The target is a HIT domain-containing protein from Agaricomycetes, a class of fungi, and the sequence here may be just one domain of it. The binding site is made mostly of loops, along with a short helix and some strand residues.

Target sequence: MATTHDDQCVFCLIIQGTIPSFKLFETEHSLAFLDINPISEGHTQVIPKCKYTHLDSETFRPGLKLISTGLDHAKTLGDLPDEYLRDIGPVLKKVALSTGIEAYNIVQNNGEIAFQHVGHVHFHVLPKPSEEEGLILTIGQNWPQKNVGKEELAATLAKMKERL

The binder is a nanobody, starting from this sequence: QVQLVESGGGLVQAGGSLTLSCVASGRTDYVKYMGWFRQAPGKEREFVAAINLSAGLTNYADSVKGRFTISRDDAKNTVYLQMNSLKPEETAVYYCAAVGSYRGGFGSVFDFYWGQGTQVTVSS

Predicted starting complex, target first:
């Protein structure tokens, strides 16, 4: 019987090679591998690598190295250093083209309410070979829309610029 | 839920061999990975070997490559770790681990499971 649940990140374990995966390719900052629960053939995860050892310089214990089974990593897009993020775009393009499917979606979710189930930044490449396969979005006539005027848009713009 | 039961631990002389078994029960159909970790006294748990159950892909820690072999018997929901040429520094509690996974919407959810552990002692 399992007695504990460890908060290890599966994607970090895949990056380390601890858990075997169907790796498509790898760059200095990114890893692309097939999703094991695909919604369509070629469904691929593109993830920034974890970089980190534990904080060796803060321990001051000669010869002691603490190695966590989980690596430090960015949980959401806002946590991801720009260096890693710059690499993601070209990788996504290469992955999408490698599927041979002309239609596809690229999705990156941040937060549980936005359907993030793994706390490690990841981009889905979701081939859409037909209307019945891949990502299916249902948009009806009652889809919420916001009726906005020039003044509301300008106010929104000013608020967002202030936070930049 | 998944339960994992290890067996096969014990005392062995250096250079000897030992086979560990891990039987999975419960909701085994969603278990995608199984593997072995070990923890020596006063040390962190470290990876030993893993197998992807759907594809049969395996991976090993560098320290055990060529000496340890992970394998499976799907009919028995059992994973084995064959350990050859054992070294005294491999004395540890060996834990079976499993990762279950299913699609939650279009993304995956992962659940980790651990066994109770089995002691392996390698005498010099």
């Amino acid at each position: 019987m399992a007695t504990t649940h460890d908060d290890q990140c599966v994607f970090c374990l895949i990056i380390q090679g601890t858990i075997p995966s169907f790796k498509l390719f790898e760059t200095e900052h990114s890893l692309a591998f097939l999703d094991i629960n695909p919604i369509s053939e070629g469904h691929t995860q593109v993830i920034p690598k974890c970089k980190y050892t534990h904080l060796d310089s803060e321990t001051f214990r000669p010869g002691l190295k603490l190695i966590s089974t989980g690596l430090d990593h960015a949980k959401t897009l806002g946590d991801l250093p720009d260096e890693y993020l710059r690499d993601i775009g070209p990788v996504l393009k290469k992955v999408a083209l490698s599927t041979g499917i002309e239609a596809y979606n690229i999705v990156q979710n941040n937060g549980e309410i936005a359907f993030q189930h793994v706390g490690h930044v990841h981009f889905h490449v979701l081939p859409k070979p037909s209307e019945e396969e891949g990502l299916i979005l249902t948009i009806g006539q009652n889809w919420p829309q916001k009726n906005v005027g020039k003044e509301e848009l300008a106010a929104t713009l000013a608020k967002m610029k202030e936070r930049l | 839920q998944v339960q994992l039961v290890e067996s096969g631990g014990g005392l062995v002389q250096a250079g000897g061999s030992l086979t560990l078994s891990c039987v999975a029960s419960g909701r085994t159909d969603y278990v995608k990975y199984m593997g072995w970790f070990r923890q020596a006294p006063g040390k962190e748990r470290e990876f030993v070997a893993a197998i992807n159950l759907s594809a049969g892909l395996t991976n090993y820690a560098d320290s055990v490559k060529g000496r340890f072999t992970i394998s499976r018997d799907d009919a028995k929901n059992t994973v084995y770790l064959q350990m050859n040429s054992l070294k005294p520094e491999e004395t540890a509690v060996y834990y079976c681990a499993a990762v279950g996974s299913y699609r939650g919407g279009f993304g995956s959810v992962f659940d980790f499971y651990w066994g109770q552990g089995t002691q392996v002692t390698v005498s010099s």

Residues are numbered sequentially along each chain, with no antibody numbering scheme. All structures and binding effects here come from computation, not measurement. Each variant edits the best design so far and is compared with it.

## S101R and Y102L

Q: In the binder's CDR3, Ser101 hydrogen-bonds to the target's Asn37, which Tyr102 only grazes. Does the S101R and Y102L variant show enhanced predicted affinity?

A: No, it is greatly diminished, and the starting design stays. The complex cannot be modelled with confidence, so the new contacts are unknown. Arginine may be too long for serine's spot.

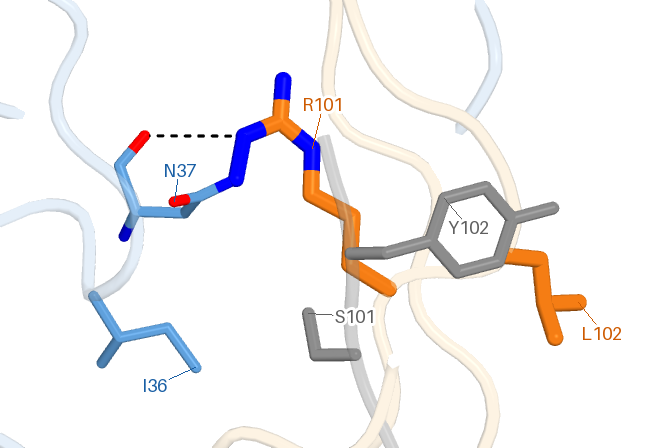
S101R and Y102L near Ile36 and Asn37, with old side chains in gray, new ones in orange and target residues in blue. These views use one predicted model apiece and draw its polar contacts as dashes; a bond that most other predictions lack is treated as absent in the text.

## Y33F and Y113A

Q: Tyr33 in CDR1 rests on the target's Ile19 and Ile36, while Tyr113 in CDR3 brushes its Ala2. Y33F with Y113A would impair recognition: true?

A: True, predicted recognition is impaired, and both edits are dropped. Phe33 keeps its partners and adds the target's Pro20, but the binder's Leu57 loses that proline, and Ala113 makes no lasting contact. Either edit could be responsible.

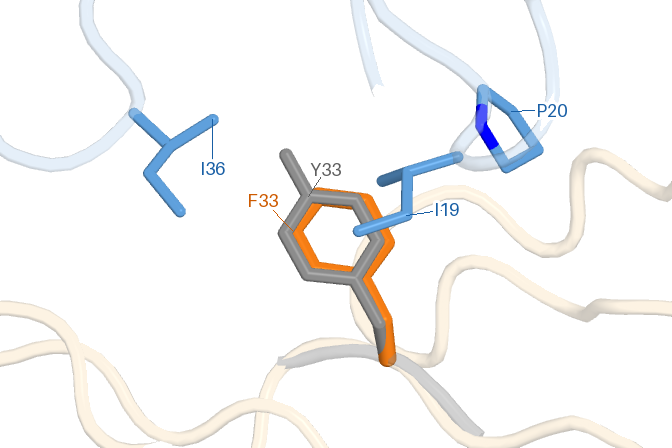
Y33F beside the target's Ile19, Pro20 and Ile36.

## L57E and N59Y

Q: In CDR2, Leu57 lies against the target's Pro20 and Phe22, and Asn59 touches Pro20 and hydrogen-bonds to the Gly17 backbone. If I introduce L57E and N59Y, does binding go down?

A: Yes, predicted binding drops steeply, so neither is kept. No reliable binding arrangement emerges. A charge on this greasy patch could be costly, as could a bulky ring replacing asparagine.

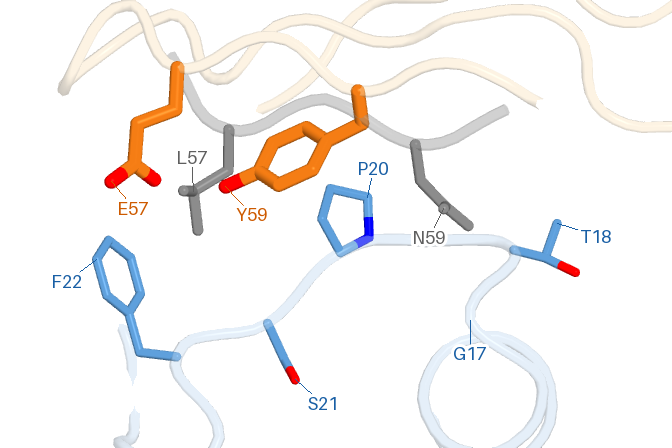
L57E and N59Y near the target's Gly17, Thr18, Pro20 and Phe22.

## N59T and Y113K

Q: Asn59 bonds to the target's Gly17 backbone, and Tyr113 skims its Ala2. Could N59T with Y113K give the binder a tighter hold?

A: No, the modelled hold is looser, and the starting design remains. Thr59 bonds to the target's Thr18 backbone instead, while Lys113 finds no steady partner. Elsewhere, contacts are both gained and lost, leaving the cause unclear.

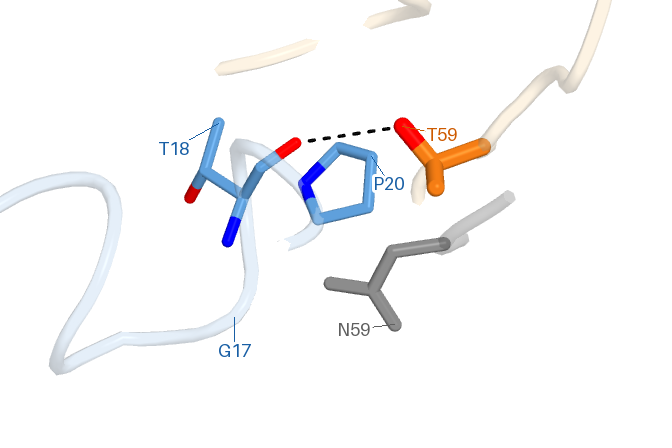
N59T beside the target's Gly17, Thr18 and Pro20.

## G104V

Q: Gly104 in CDR3 hydrogen-bonds through its backbone to the target's His117. Is G104V expected to increase affinity?

A: Yes, an increase is expected, and this becomes the best design so far. Val104 now leans on His117 in place of the hydrogen bond, and the binder's Ser108 loses its bond to the target's Asp35. Covering the histidine with a nonpolar side chain probably outweighs those losses.

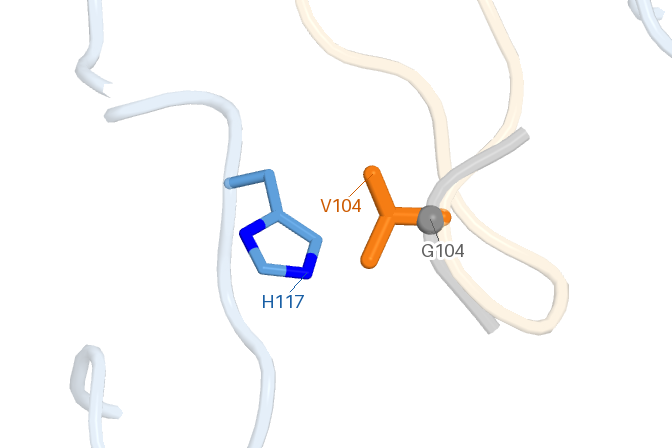
G104V next to the target's His117.

## N52L and F106I

Q: Asn52 in CDR2 grazes the target's Pro20, Phe22 and Ile36. Phe106 in CDR3 contacts its Ile39, Val107, His124, Leu126 and Leu135. True or false: N52L with F106I changes binding very little.

A: False, predicted binding improves, and both edits carry forward. Leu52 settles against Phe22 and Ile36, while Ile106 retains only Val107, His124 and Leu126. Leucine plausibly suits that hydrophobic surface better than asparagine, though the credit cannot be divided.

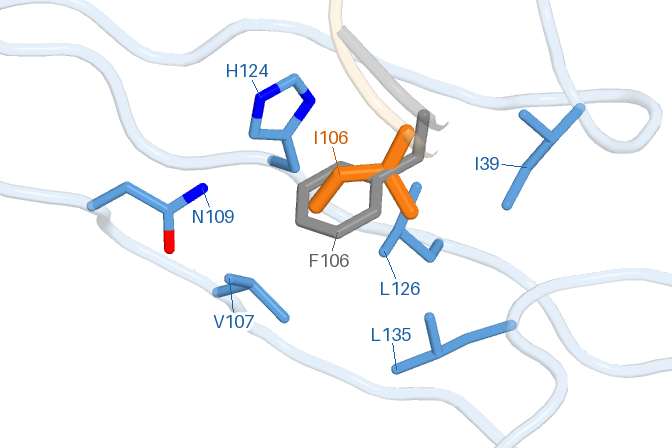
F106I among the target's Ile39, Val107, His124, Leu126 and Leu135.

## I51V

Q: Ile51 in CDR2 hardly reaches the target's Pro20. Does the I51V variant show enhanced predicted affinity?

A: No, it is comparable, so Ile51 stays. Valine is just as distant, suggesting that the missing methyl group does little for the interface.

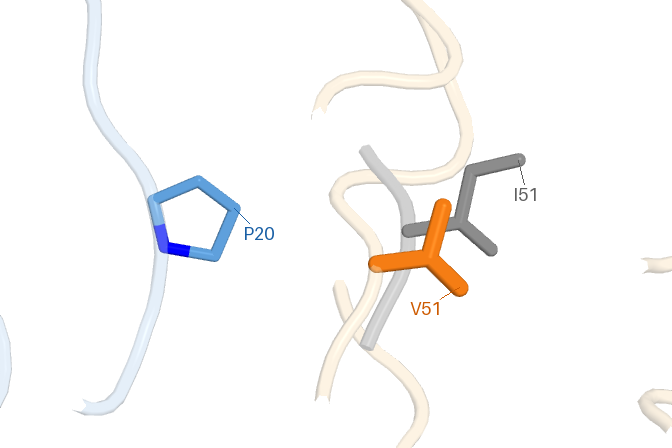
I51V near the target's Pro20.

## A50I, L57F and R103M

Q: In CDR2, Ala50 meets the target's Ile19, and Leu57 its Pro20 and Ser21. Arg103 in CDR3 lies along its Asn37 and Ile39. Would A50I, L57F and R103M impair recognition?

A: Yes, recognition is predicted to suffer, and all are discarded. The binder shifts: Ile50 adds Pro20, Phe57 keeps only Pro20, and Met103 moves to the target's His43 and His124. The binder's Ile106 trades His124 and Leu126 for other partners, and Ser108 loses its bond to Asn37. The new contacts apparently fail to repay those lost.

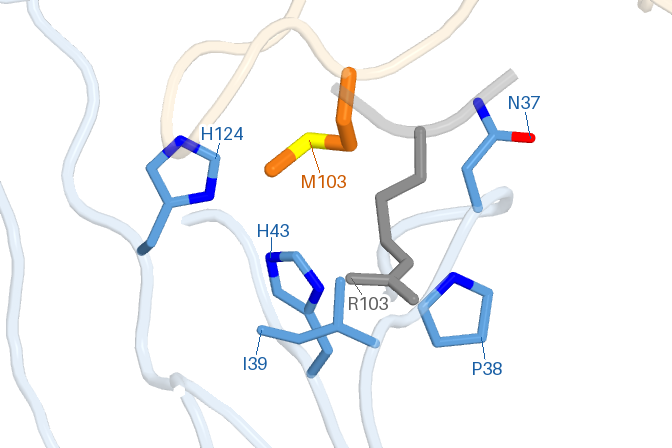
R103M with the target's Asn37, Ile39, His43 and His124.

## L52F and F110S

Q: Leu52 sits on the target's Phe22 and Ile36, and Phe110 in CDR3 on its Val10 and Val118. If I introduce L52F and F110S, does binding go down?

A: Yes, it drops sharply in the prediction, and neither edit survives. Phe52 keeps the same partners, but Ser110 loses Val118. A small polar residue probably leaves the valines poorly covered, although crowding by Phe52 may contribute.

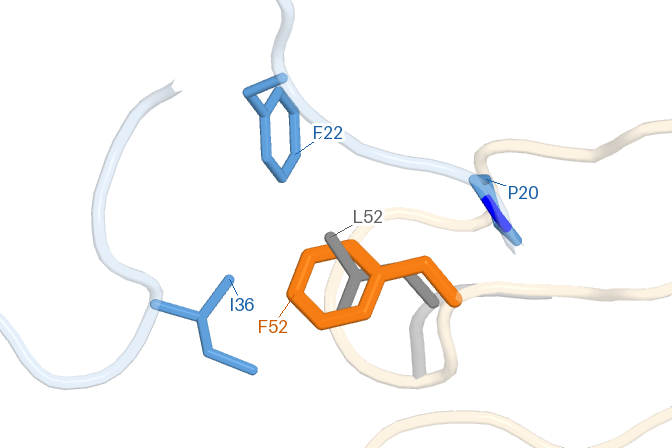
L52F beside the target's Pro20, Phe22 and Ile36.

## Y33W, S54I and V99I

Q: Tyr33 now contacts the target's Ile19, Pro20 and Ile36. Ser54 in CDR2 has no steady partner, and Val99 in CDR3 brushes the target's Val10. Could Y33W, S54I and V99I tighten the hold?

A: Yes, a tighter hold is predicted, making this the best design so far. Trp33 keeps those contacts, adds Val10 and hydrogen-bonds to the Pro20 backbone. Ile99 presses on Val10 and Ile19, while Ile54 only skims the target's Phe22. The larger side chains likely fill this hydrophobic patch better together.

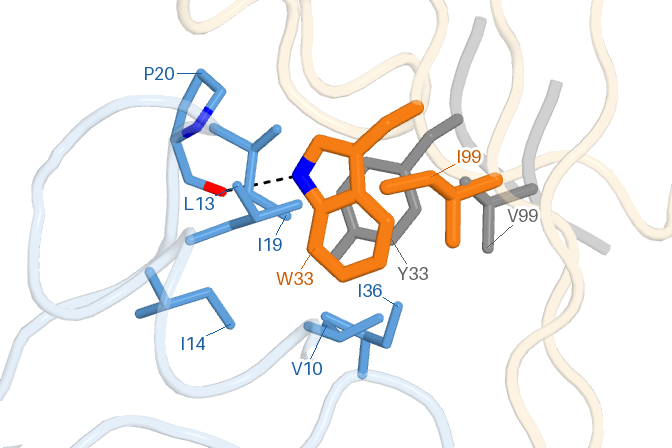
Y33W and V99I against the target's Val10, Ile19, Pro20 and Ile36.

## W33L and L57V

Q: Trp33 spans the target's Val10, Ile19, Pro20 and Ile36, and Leu57 covers its Pro20 and Phe22. Is W33L with L57V expected to increase affinity?

A: No, a large decrease is expected, so both are rejected. Leu33 loses Val10, Ile36 and the backbone hydrogen bond, and Val57 loses Phe22. Being hydrophobic seems insufficient without the reach.

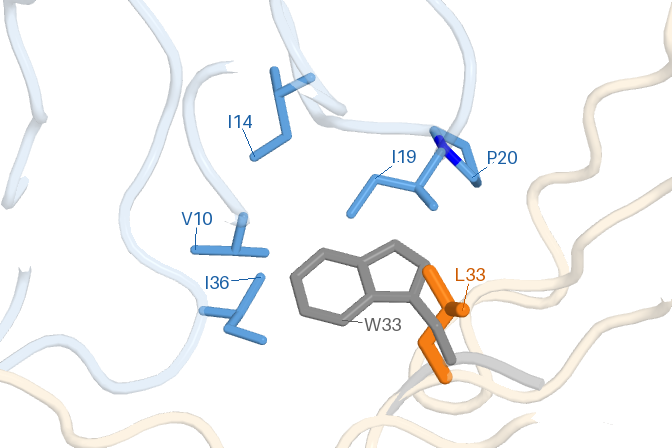
W33L near the target's Val10, Ile19, Pro20 and Ile36.

## F110Y

Q: Phe110 now nestles against the target's Val10, Phe11 and Val118. True or false: F110Y changes binding very little.

A: True, predicted binding is similar, and Phe110 stays. Tyrosine keeps the same partners, so the ring probably does the work while the hydroxyl is merely tolerated.

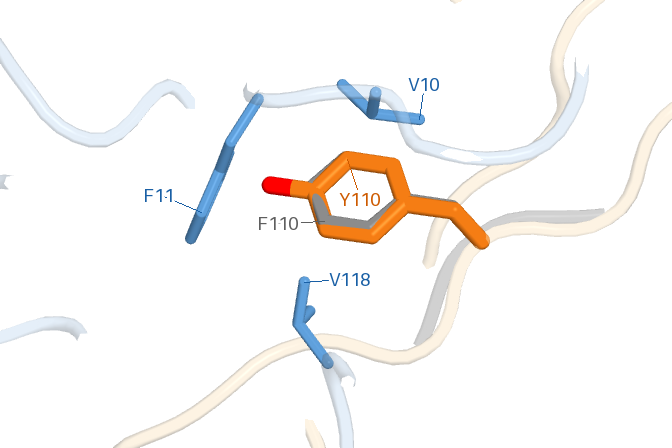
F110Y against the target's Val10, Phe11 and Val118.

## Y102R, F110Y and D111S

Q: In CDR3, Tyr102 grazes the target's Asn37, Phe110 covers its Val10, Phe11 and Val118, and Asp111 has no regular contact. Do Y102R, F110Y and D111S enhance predicted affinity?

A: No, it is comparable, and none is adopted. Each new residue has its predecessor's contacts. Positions 102 and 111 seem peripheral enough to accept a change of charge.

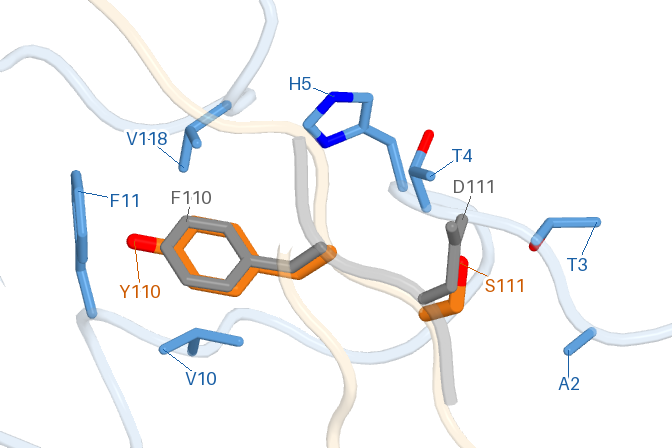
F110Y and D111S near the target's Ala2 to His5, Val10, Phe11 and Val118.

## W33F and A55I

Q: Trp33 covers the target's patch from Val10 to Ile36 and bonds to the Pro20 backbone, while Ala55 in CDR2 touches its Phe22. W33F with A55I would impair recognition: true?

A: True, modelled recognition is impaired, and both are set aside. Ile55 still touches Phe22, but Phe33 gives up Val10 and the hydrogen bond. The likely cost is tryptophan's breadth and ring NH, though A55I may share the blame.

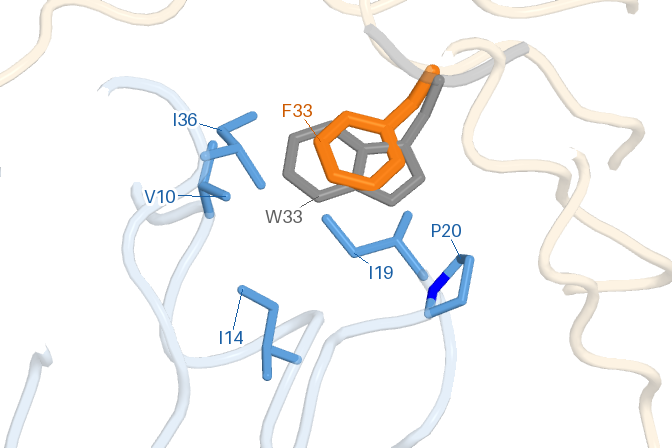
W33F near the target's Val10, Ile19, Pro20 and Ile36.

## L52K and T58S

Q: In CDR2, Leu52 now rests on the target's Pro20 and Phe22, and Thr58 brushes Pro20. If I introduce L52K and T58S, does binding go down?

A: Yes, predicted binding falls a long way, and neither is kept. Lys52 retains only Phe22, and Ser58 loses touch. The binder's Trp33 also loses Val10, and Ala50 loses Ile19. A charge here probably unsettles the surrounding hydrophobic cluster.

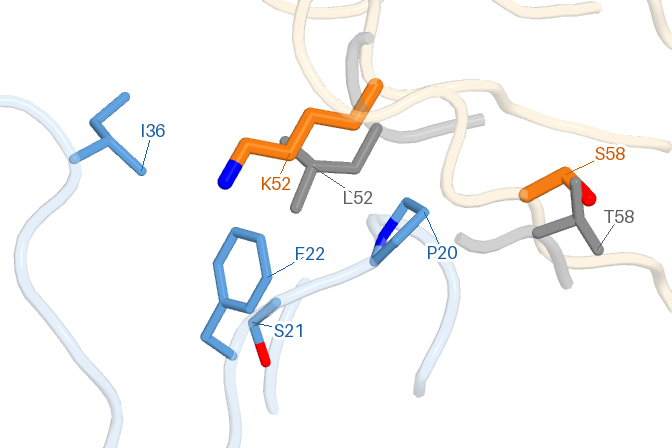
L52K and T58S near the target's Pro20, Phe22 and Ile36.

## V104I and D111Y

Q: Val104 leans on the target's His117, and Asp111 makes no steady contact. Could V104I with D111Y give a tighter hold?

A: No, the predicted hold stays similar, so the design is unchanged. Ile104 also meets His117, and Tyr111 just reaches the target's Thr4. Valine appears to be large enough already.

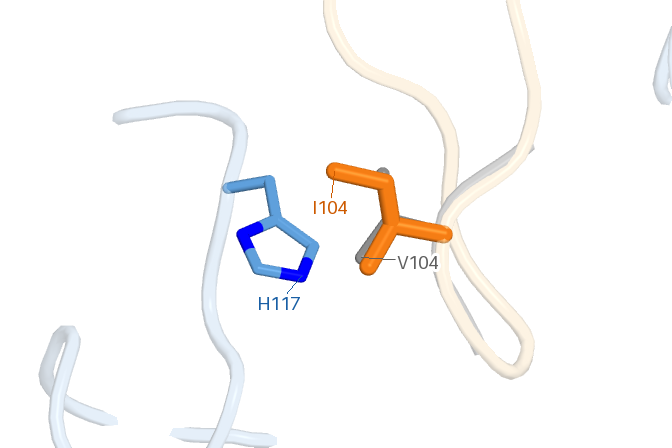
V104I next to the target's His117.

## W33V, L57P and F110L

Q: Trp33 contacts the target's Val10, Ile19, Pro20 and Ile36; Leu57 its Pro20 and Phe22; and Phe110 its Val10, Phe11 and Val118. Are W33V, L57P and F110L expected to increase affinity?

A: No, a large decrease is expected, and all are dropped. Val33 holds only Ile19 and Pro57 only Phe22, while Leu110 keeps its partners. The binder's Ser108 also loses its bond to the target's Asn37. Lost coverage at positions 33 and 57 is the likeliest explanation.

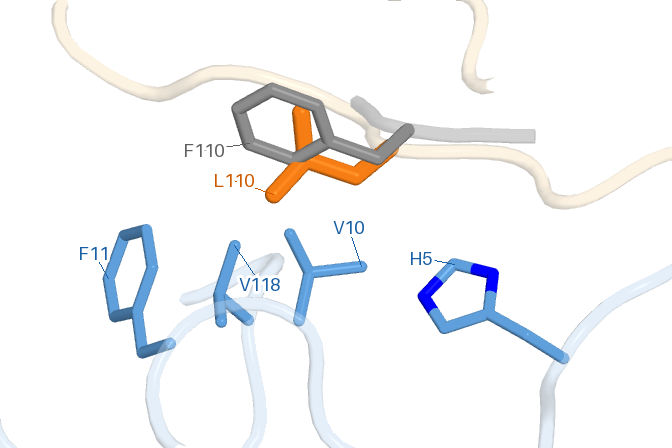
F110L near the target's Val10, Phe11 and Val118.

## The overall best design

The best design combines G104V, N52L, F106I, Y33W, S54I and V99I. It is predicted to bind far better than the start, with a confidently modelled interface.

Final sequence: QVQLVESGGGLVQAGGSLTLSCVASGRTDYVKWMGWFRQAPGKEREFVAAILLIAGLTNYADSVKGRFTISRDDAKNTVYLQMNSLKPEETAVYYCAAIGSYRVGIGSVFDFYWGQGTQVTVSS

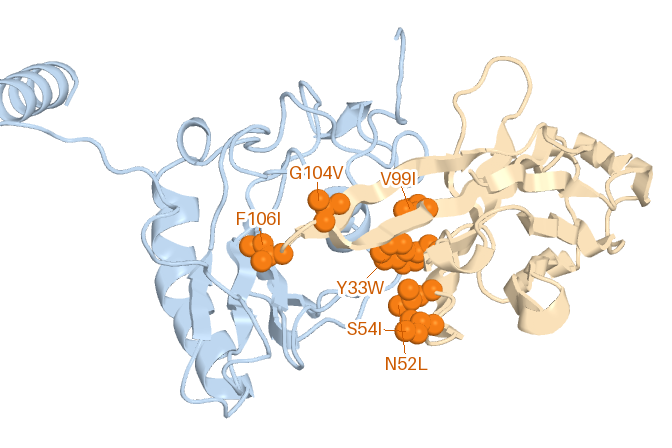
The final complex, with the target in pale blue, the binder in pale orange and side chains that differ from the start as orange spheres.

## What this target wants

The predictions favor broad hydrophobic coverage of the target's Val10, Ile19, Pro20, Phe22 and Ile36. On the binder, that means tryptophan at 33, which also bonds to the Pro20 backbone, supported by leucines at 52 and 57 and isoleucine at 99.

In CDR3, they favor valine or isoleucine at 104 against the target's His117, and phenylalanine or tyrosine at 110 against its Val10, Phe11 and Val118. The best design also sets Ile106 against the target's Val107, His124 and Leu126. It keeps small polar anchors too: Ser101 and Ser108 bond to the target's Asn37, and Asn59 to its Gly17 backbone.

The predictions disfavor smaller residues at 33, charges at 52 or 57, serine at 110 and arginine at 101, although each was tested only alongside other edits. Conservative change at 51 and the substitutions tried at 111 appear to matter little.